# Designing a minibinder against dynein light chain roadblock

How can a small protein cover a hydrophobic patch while satisfying the polar and charged groups around it? This was the problem posed by dynein light chain roadblock from Euthyneura, at a site where a helix lies beside a sheet. Every structure and outcome here was predicted by a model, and nothing was measured.

Target sequence: MSQQQVEEIMKRINSHKGVKALIIINKDGLLLKTNMEMNATTEQLIKNIHELSLAARRLIRDVDPHDDLMFLRTLSDKDEILISPDVNFTVIVIQEHSGDVSKVASDASWTS

Starting binder: DEENRAYIEDIFLDGNNIVFADIEVEDEEEYERVKREGKKRLRKIIRELEEEGDEEDIFKRIAIAFLRILLNGGIAFRYREVQ

Predicted starting complex, target first:
Amino acid sequence: MSQQQVEEIMKRINSHKGVKALIIINKDGLLLKTNMEMNATTEQLIKNIHELSLAARRLIRDVDPHDDLMFLRTLSDKDEILISPDVNFTVIVIQEHSGDVSKVASDASWTS
Amino acid sequence: DEENRAYIEDIFLDGNNIVFADIEVEDEEEYERVKREGKKRLRKIIRELEEEGDEEDIFKRIAIAFLRILLNGGIAFRYREVQ
Repeated sequence: MSQQQVEEIMKRINSHKGVKALIIINKDGLLLKTNMEMNATTEQLIKNIHELSLAARRLIRDVDPHDDLMFLRTLSDKDEILISPDVNFTVIVIQEHSGDVSKVASDASWTS
Repeated sequence: DEENRAYIEDIFLDGNNIVFADIEVEDEEEYERVKREGKKRLRKIIRELEEEGDEEDIFKRIAIAFLRILLNGGIAFRYREVQ
């Protein structure tokens, strides 16, 4: 798998209406890549997401030490934060709640 | 109108390459069928990539993480207008 193939996947995700942010952090919570504007607010958001993912992983392993967190999804009234962890990094996508997206993206006319 | 075609995004594995395709759909039943089969295929793709056991391939591991977001985040298989 090449870096170019990963970039194509990222580009495809970013092309979807409602996708607001794409973030990759390492296991220590250090930023590897993002399309967000970096400022104090976004830096704190990334730190909080990292801490959340660590707590979720701890929860899963407390329930069964042979288990591991595969995916975490948080929903608010406006947004979803999608967290896909790996051993050495975590991939994060923030998107608008499907309710708003479904009015625009999924309001397809099925009439002939 | 030719400009208002309806498509669903679908995902395939070609060797080690992830390939995205836009599939034209005519009605809601076809959309739901393509979506359901596409999700099954994407789960299989993720499993196959994990089973190859190449933990040193950082780009493959990043791709798998993104494929999980596409699958579990409801991003893939969305209806799209293309023109």

The binder laid its second helix across the target's I9, I13, F71, F89 and V91, while its strands reached the target's R12 and H16. Each design was built on the current lead, initially the starting binder, and compared with it.

## N16→I/F20→Y/I69→R

Binder N16 grazed target M1 and Q5, F20 lay against target I9 and R12, and I69 sat among target F71, L82, S84, V91 and V93. The design ranked worse. The binder shifted pose, with I16 on target V93, Y20 on target L82, and R69 in a salt bridge with target D86. A charge may have been unwelcome in the original hydrophobic site.

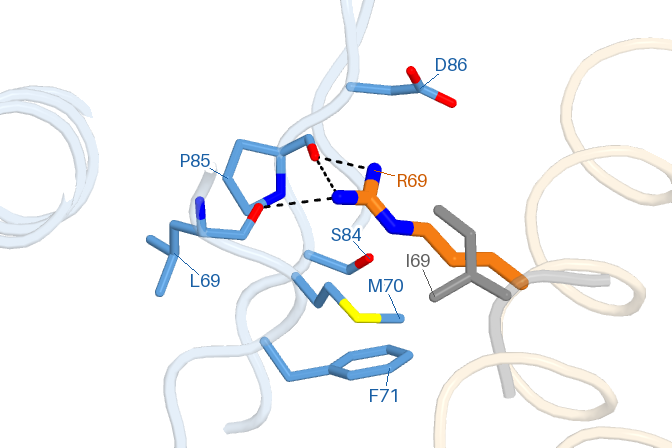
I69→R near target M70, F71 and D86, with the old binder laid onto the new pose (old side chain gray, new orange, target blue). Throughout, dashed lines are the polar contacts of just the one model drawn; some don't hold up in repeat predictions, and the text doesn't count them.

## D57→N/F66→P/I69→T

Binder D57 hydrogen-bonded to the backbone of target M1, F66 nestled among target I9, M10, I13, L22, I24 and V91, and I69 covered the sheet. This design scored far below the lead, and the model could not place it reliably. Proline probably disrupted the helix, while threonine offered less hydrophobic surface.

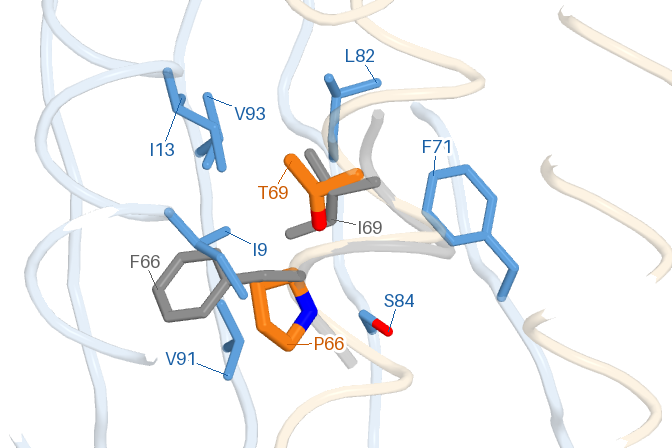
F66→P/I69→T laid onto the earlier pose, near target I9, I13, F71 and V91.

## A21→E/A63→Y

Binder A21 brushed target R12, and A63 touched target M1. The ranking hardly moved, so the lead stayed. E21 made no lasting contact, while Y63 spread over target M1, Q5, V6 and I9. Losses elsewhere, including binder D22's salt bridge to target R12, may have offset that gain.

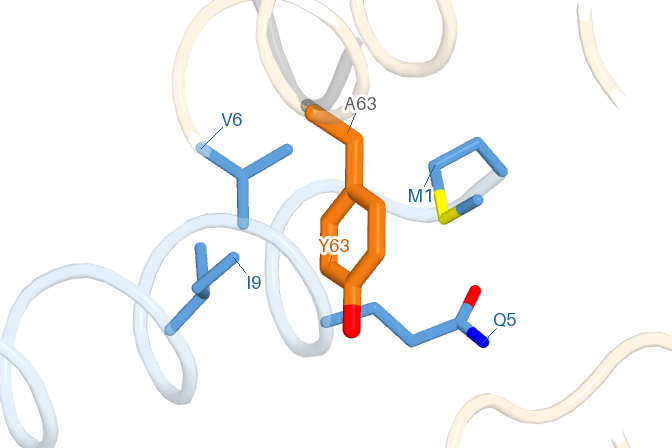
A63→Y beside target M1, Q5, V6 and I9.

## F20→L/F66→N/R80→Y

Both binder phenylalanines rested on the target helix carrying I9, and binder R80 lay near the like charge of target R12. By the model, the design was far less likely to bind. L20 kept its partners and Y80 had none, but N66 retained only target I13. Placing an amide among hydrophobic side chains was the likeliest cost.

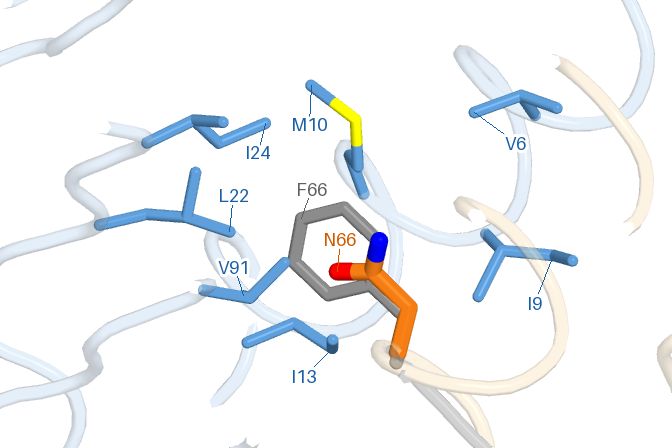
F66→N among target I9, M10, I13, L22 and V91.

## F20→Q/N72→M/R80→E

Binder F20 covered target I9 and R12, N72 touched target F71, and R80 sat near target R12. The design came out behind in the prediction. M72 stayed on target F71, and binder E80 paired with target K17. Q20 hydrogen-bonded to target R12 but left I9, and binder D22 lost its salt bridge, losses that perhaps outweighed the gains.

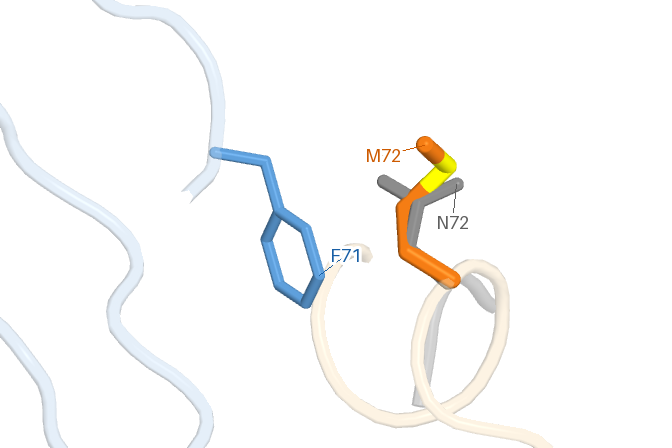
N72→M against target F71.

## A65→R/R80→Y

Binder A65 touched target V91 and made a backbone hydrogen bond to target S84, while R80 still neighboured target R12. This pair ranked better and became the current lead. R65 lay along target S84, F89 and V91, hydrogen-bonded to target P85's backbone and formed a salt bridge with target D86. Arginine's long stem and charged tip plausibly suited this border of the patch. Y80 made no steady contact, though removing a repulsion may also have helped.

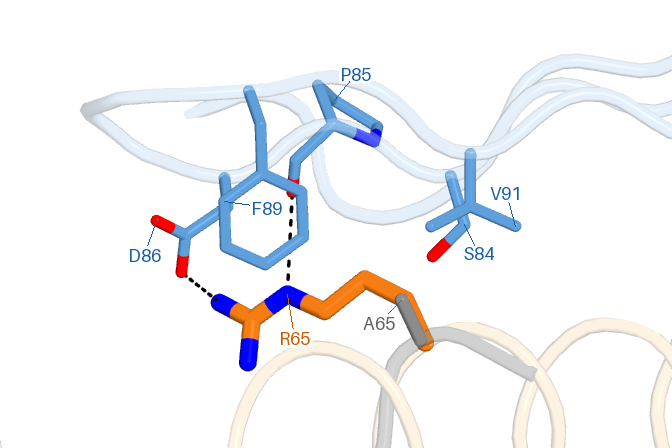
A65→R with target S84, P85, D86, F89 and V91.

## E9→H/I58→V

Binder E9 formed a salt bridge with target R12 and a hydrogen bond with target H16, and I58 leaned on target F89. The mutations were expected to hurt. H9 hydrogen-bonded to both partners without the charge pairing, and the shorter V58 scarcely reached target F89. Either loss could have mattered.

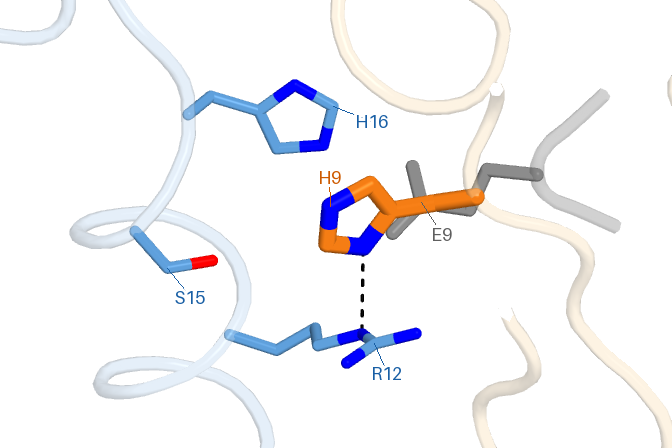
E9→H near target R12, S15 and H16.

## R65→H/Y79→I

Binder R65 spanned target S84, D86, F89 and V91, while Y79 touched target W110. The design finished about level and was not kept. H65 preserved that packing and hydrogen-bonded to target S84 and D86, and I79 met target S102, A105 and W110. A salt bridge at position 65 thus seemed dispensable.

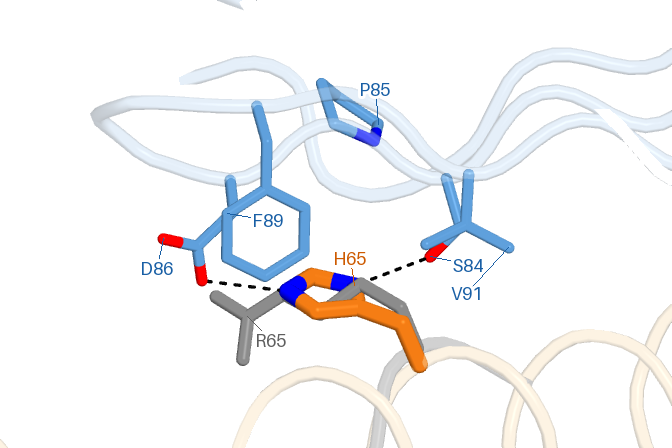
R65→H beside target S84, D86, F89 and V91.

## L49→A/N72→H

Binder L49, in the first helix, had no steady target contact, whereas N72 touched target F71 and bonded through its backbone to target R73. The pair scored below the lead. The contacts were unchanged and did not explain why, though alanine may have loosened the binder's own packing.

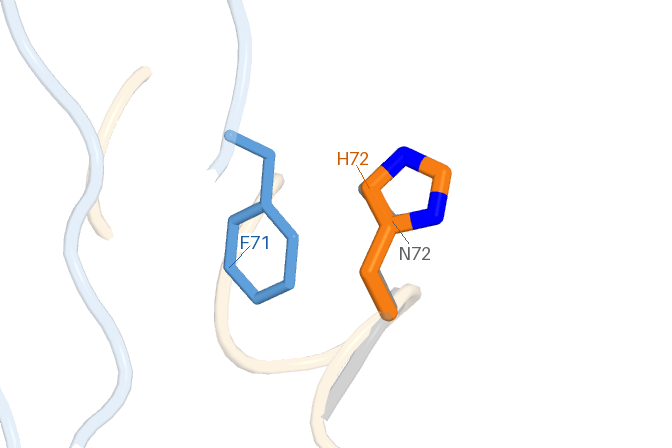
N72→H next to target F71.

## E2→S/F66→L/N72→Y

Binder E2 had no target partner, F66 reached both the target's helix and its sheet, and N72 rested on target F71. The design came out ahead in the prediction and became the current lead. S2 stayed free, and L66 kept only target I9, M10 and I13. Y72 added target M70, as did binder R68. Broader coverage of the sheet's edge may have helped, but no mutation was tested alone.

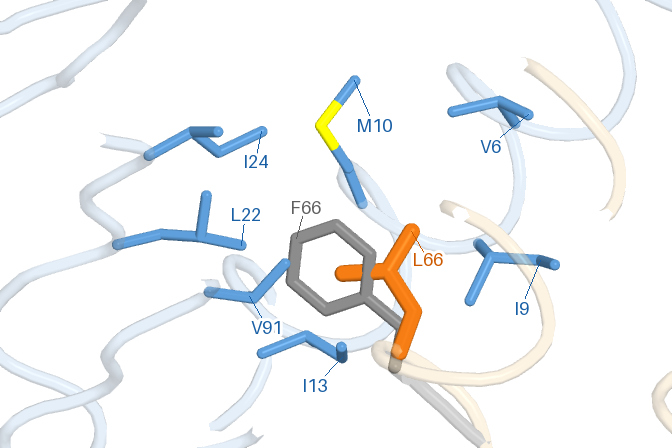
F66→L among target I9, M10, I13, L22 and V91.

## N16→F/I18→V/A76→G

Binder N16 skimmed target M1 and Q5, I18 touched target I9, and loop residue A76 had no steady partner. The design ranked worse. Neither F16 nor V18 held a contact, and G76 only grazed target H16. Binder I75 lost its backbone hydrogen bond to that histidine, perhaps because glycine loosened the loop.

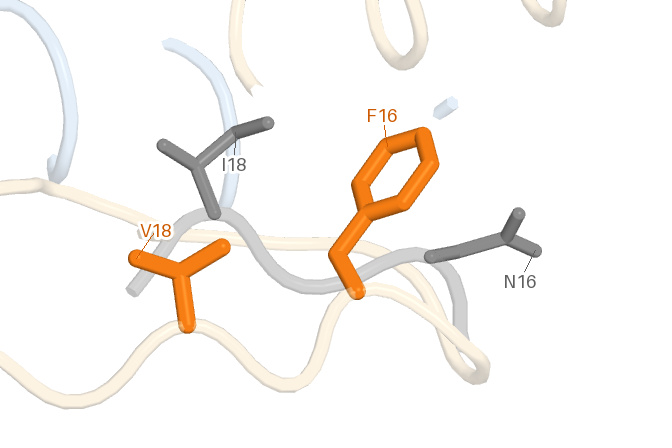
N16→F/I18→V, with the old binder laid onto the new pose and no target residue close enough to draw.

## V19→K/A76→G

Neither binder V19, in the second strand, nor A76 steadily touched the target. The model judged this design less likely to bind. K19 found no partner and G76 brushed target H16, although binder K35 and K39 gained salt bridges to target D100. The cost may have lain within the binder's fold.

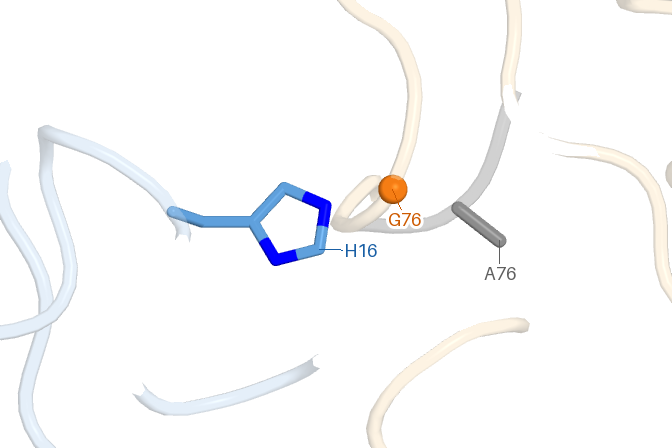
A76→G near target H16.

## E3→S/N16→F/I45→L

Of these binder residues, only N16 approached the target, at M1 and Q5. The result fell behind the lead in the prediction. F16 made a backbone hydrogen bond to target Q5, while S3 and L45 stayed off the interface. These contacts offered no clear explanation.

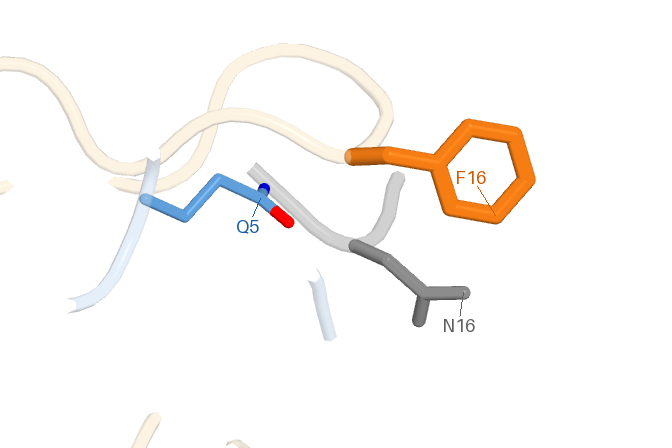
N16→F beside target Q5.

## N16→F/V19→K/A76→G

Binder N16 lightly touched target M1 and Q5, while V19 and A76 lacked steady partners. Together the mutations were expected to hurt. F16 settled onto target M1 and Q5, but binder F20, D22 and I75 lost, respectively, packing on target I9, a salt bridge to R12 and a hydrogen bond to H16. The new packing apparently did not compensate.

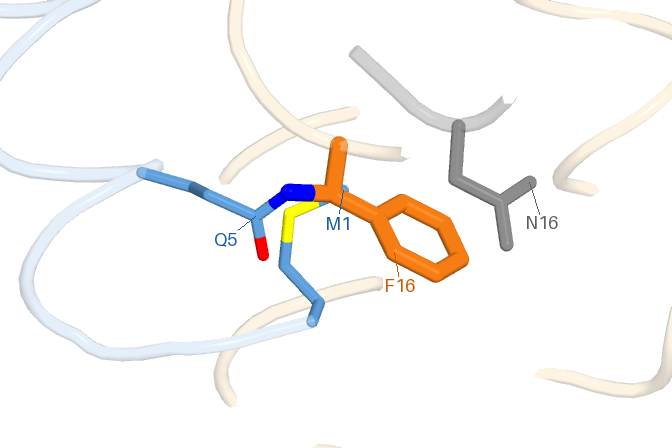
N16→F with target M1 and Q5.

## N16→F/A76→G

Here binder N16, near target Q5, and the unengaged A76 changed without V19. This design scored below the lead. F16 held no contact, and the same interactions with target I9, R12 and H16 disappeared, so those losses did not require the lysine.

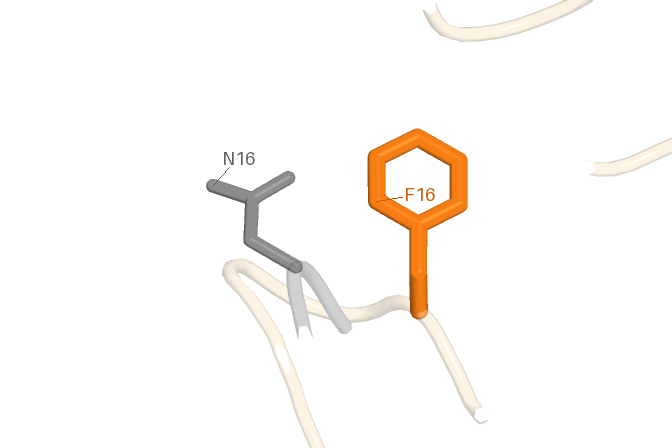
N16→F, with the old binder laid onto the new pose and no target residue within drawing range.

## Y31→F/A76→G

In the current lead, neither Y31 nor A76 held a target contact. The design ranked worse. F31 remained unengaged, and G76 skimmed target H16. Every design containing G76 had fallen behind, which suggested a cost of loop flexibility, although that mutation was never isolated.

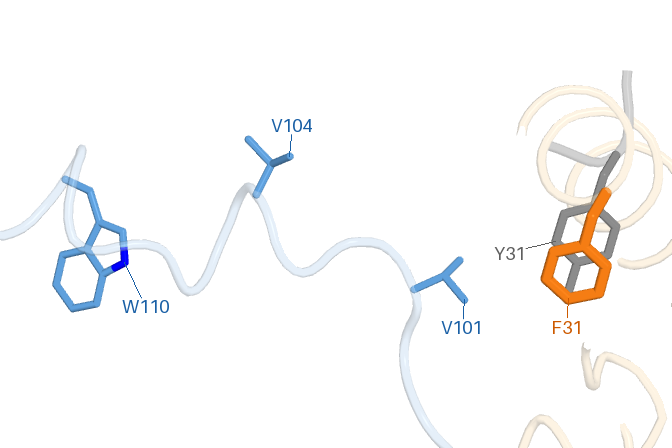
Y31→F near target V101, V104 and W110.

## L66→V/E81→Y

Binder L66 pressed against target I9, M10 and I13, and E81 just reached target A108 and S109. By the model, binding became less likely. V66 traded target M10 for V91, and Y81 hydrogen-bonded to target W110. Valine, short and branched near the backbone, may have suited the helix less well than leucine.

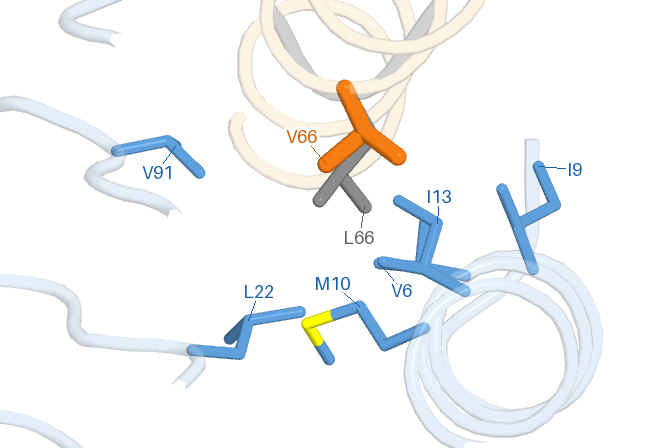
L66→V among target I9, M10, I13 and V91.

## Y7→F/E55→D

Binder Y7, in the first strand, and E55, in a loop, lay outside the interface. The design ranked about the same, and the lead was retained. Neither conservative replacement gained a contact, consistent with that result.

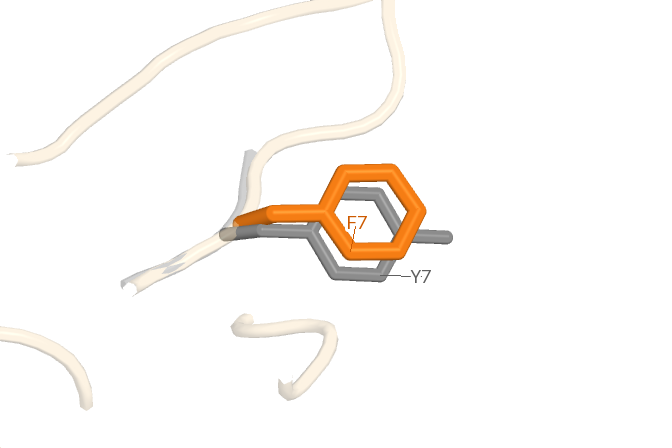
Y7→F, with no target residue near enough to draw.

## The final design and what the predictions favor

The best design carried E2→S/A65→R/F66→L/N72→Y/R80→Y. It ranked far better than the starting binder, with a confidently predicted interface.

Final binder: DSENRAYIEDIFLDGNNIVFADIEVEDEEEYERVKREGKKRLRKIIRELEEEGDEEDIFKRIAIRLLRILLYGGIAFRYYEVQ

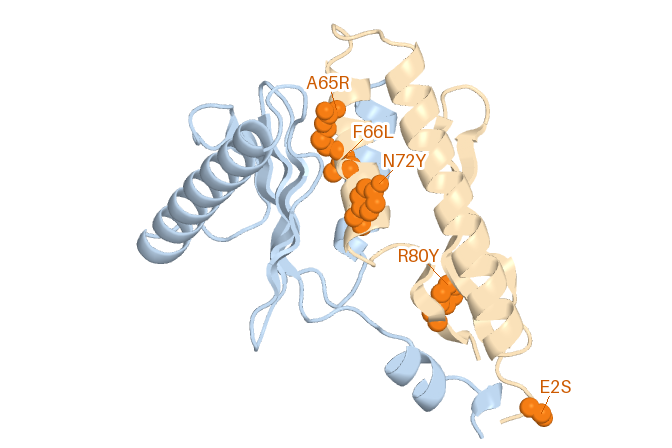
The final complex, with the target pale blue, the binder pale orange and the mutated side chains as orange spheres.

The predictions favored a hydrophobic face on the binder's second helix: I58, F59 and I62 toward target V6 and F89, leucine or phenylalanine at 66 against target I9 and I13, and I69 on the sheet. At the borders, they favored side chains combining packing with polarity, namely arginine or histidine at 65 near target D86 and, in the best combination, tyrosine at 72 over target M70 and F71. The binder's strands supplied hydrophobic I18 and F20 for target I9, and acidic E9 and D22 for target R12.

The warnings all came from combined mutations. In the binder, the predictions argued against proline, asparagine or valine at 66, charged or polar residues at 69, phenylalanine at 16, glycine at 76, and giving up the acid at 9.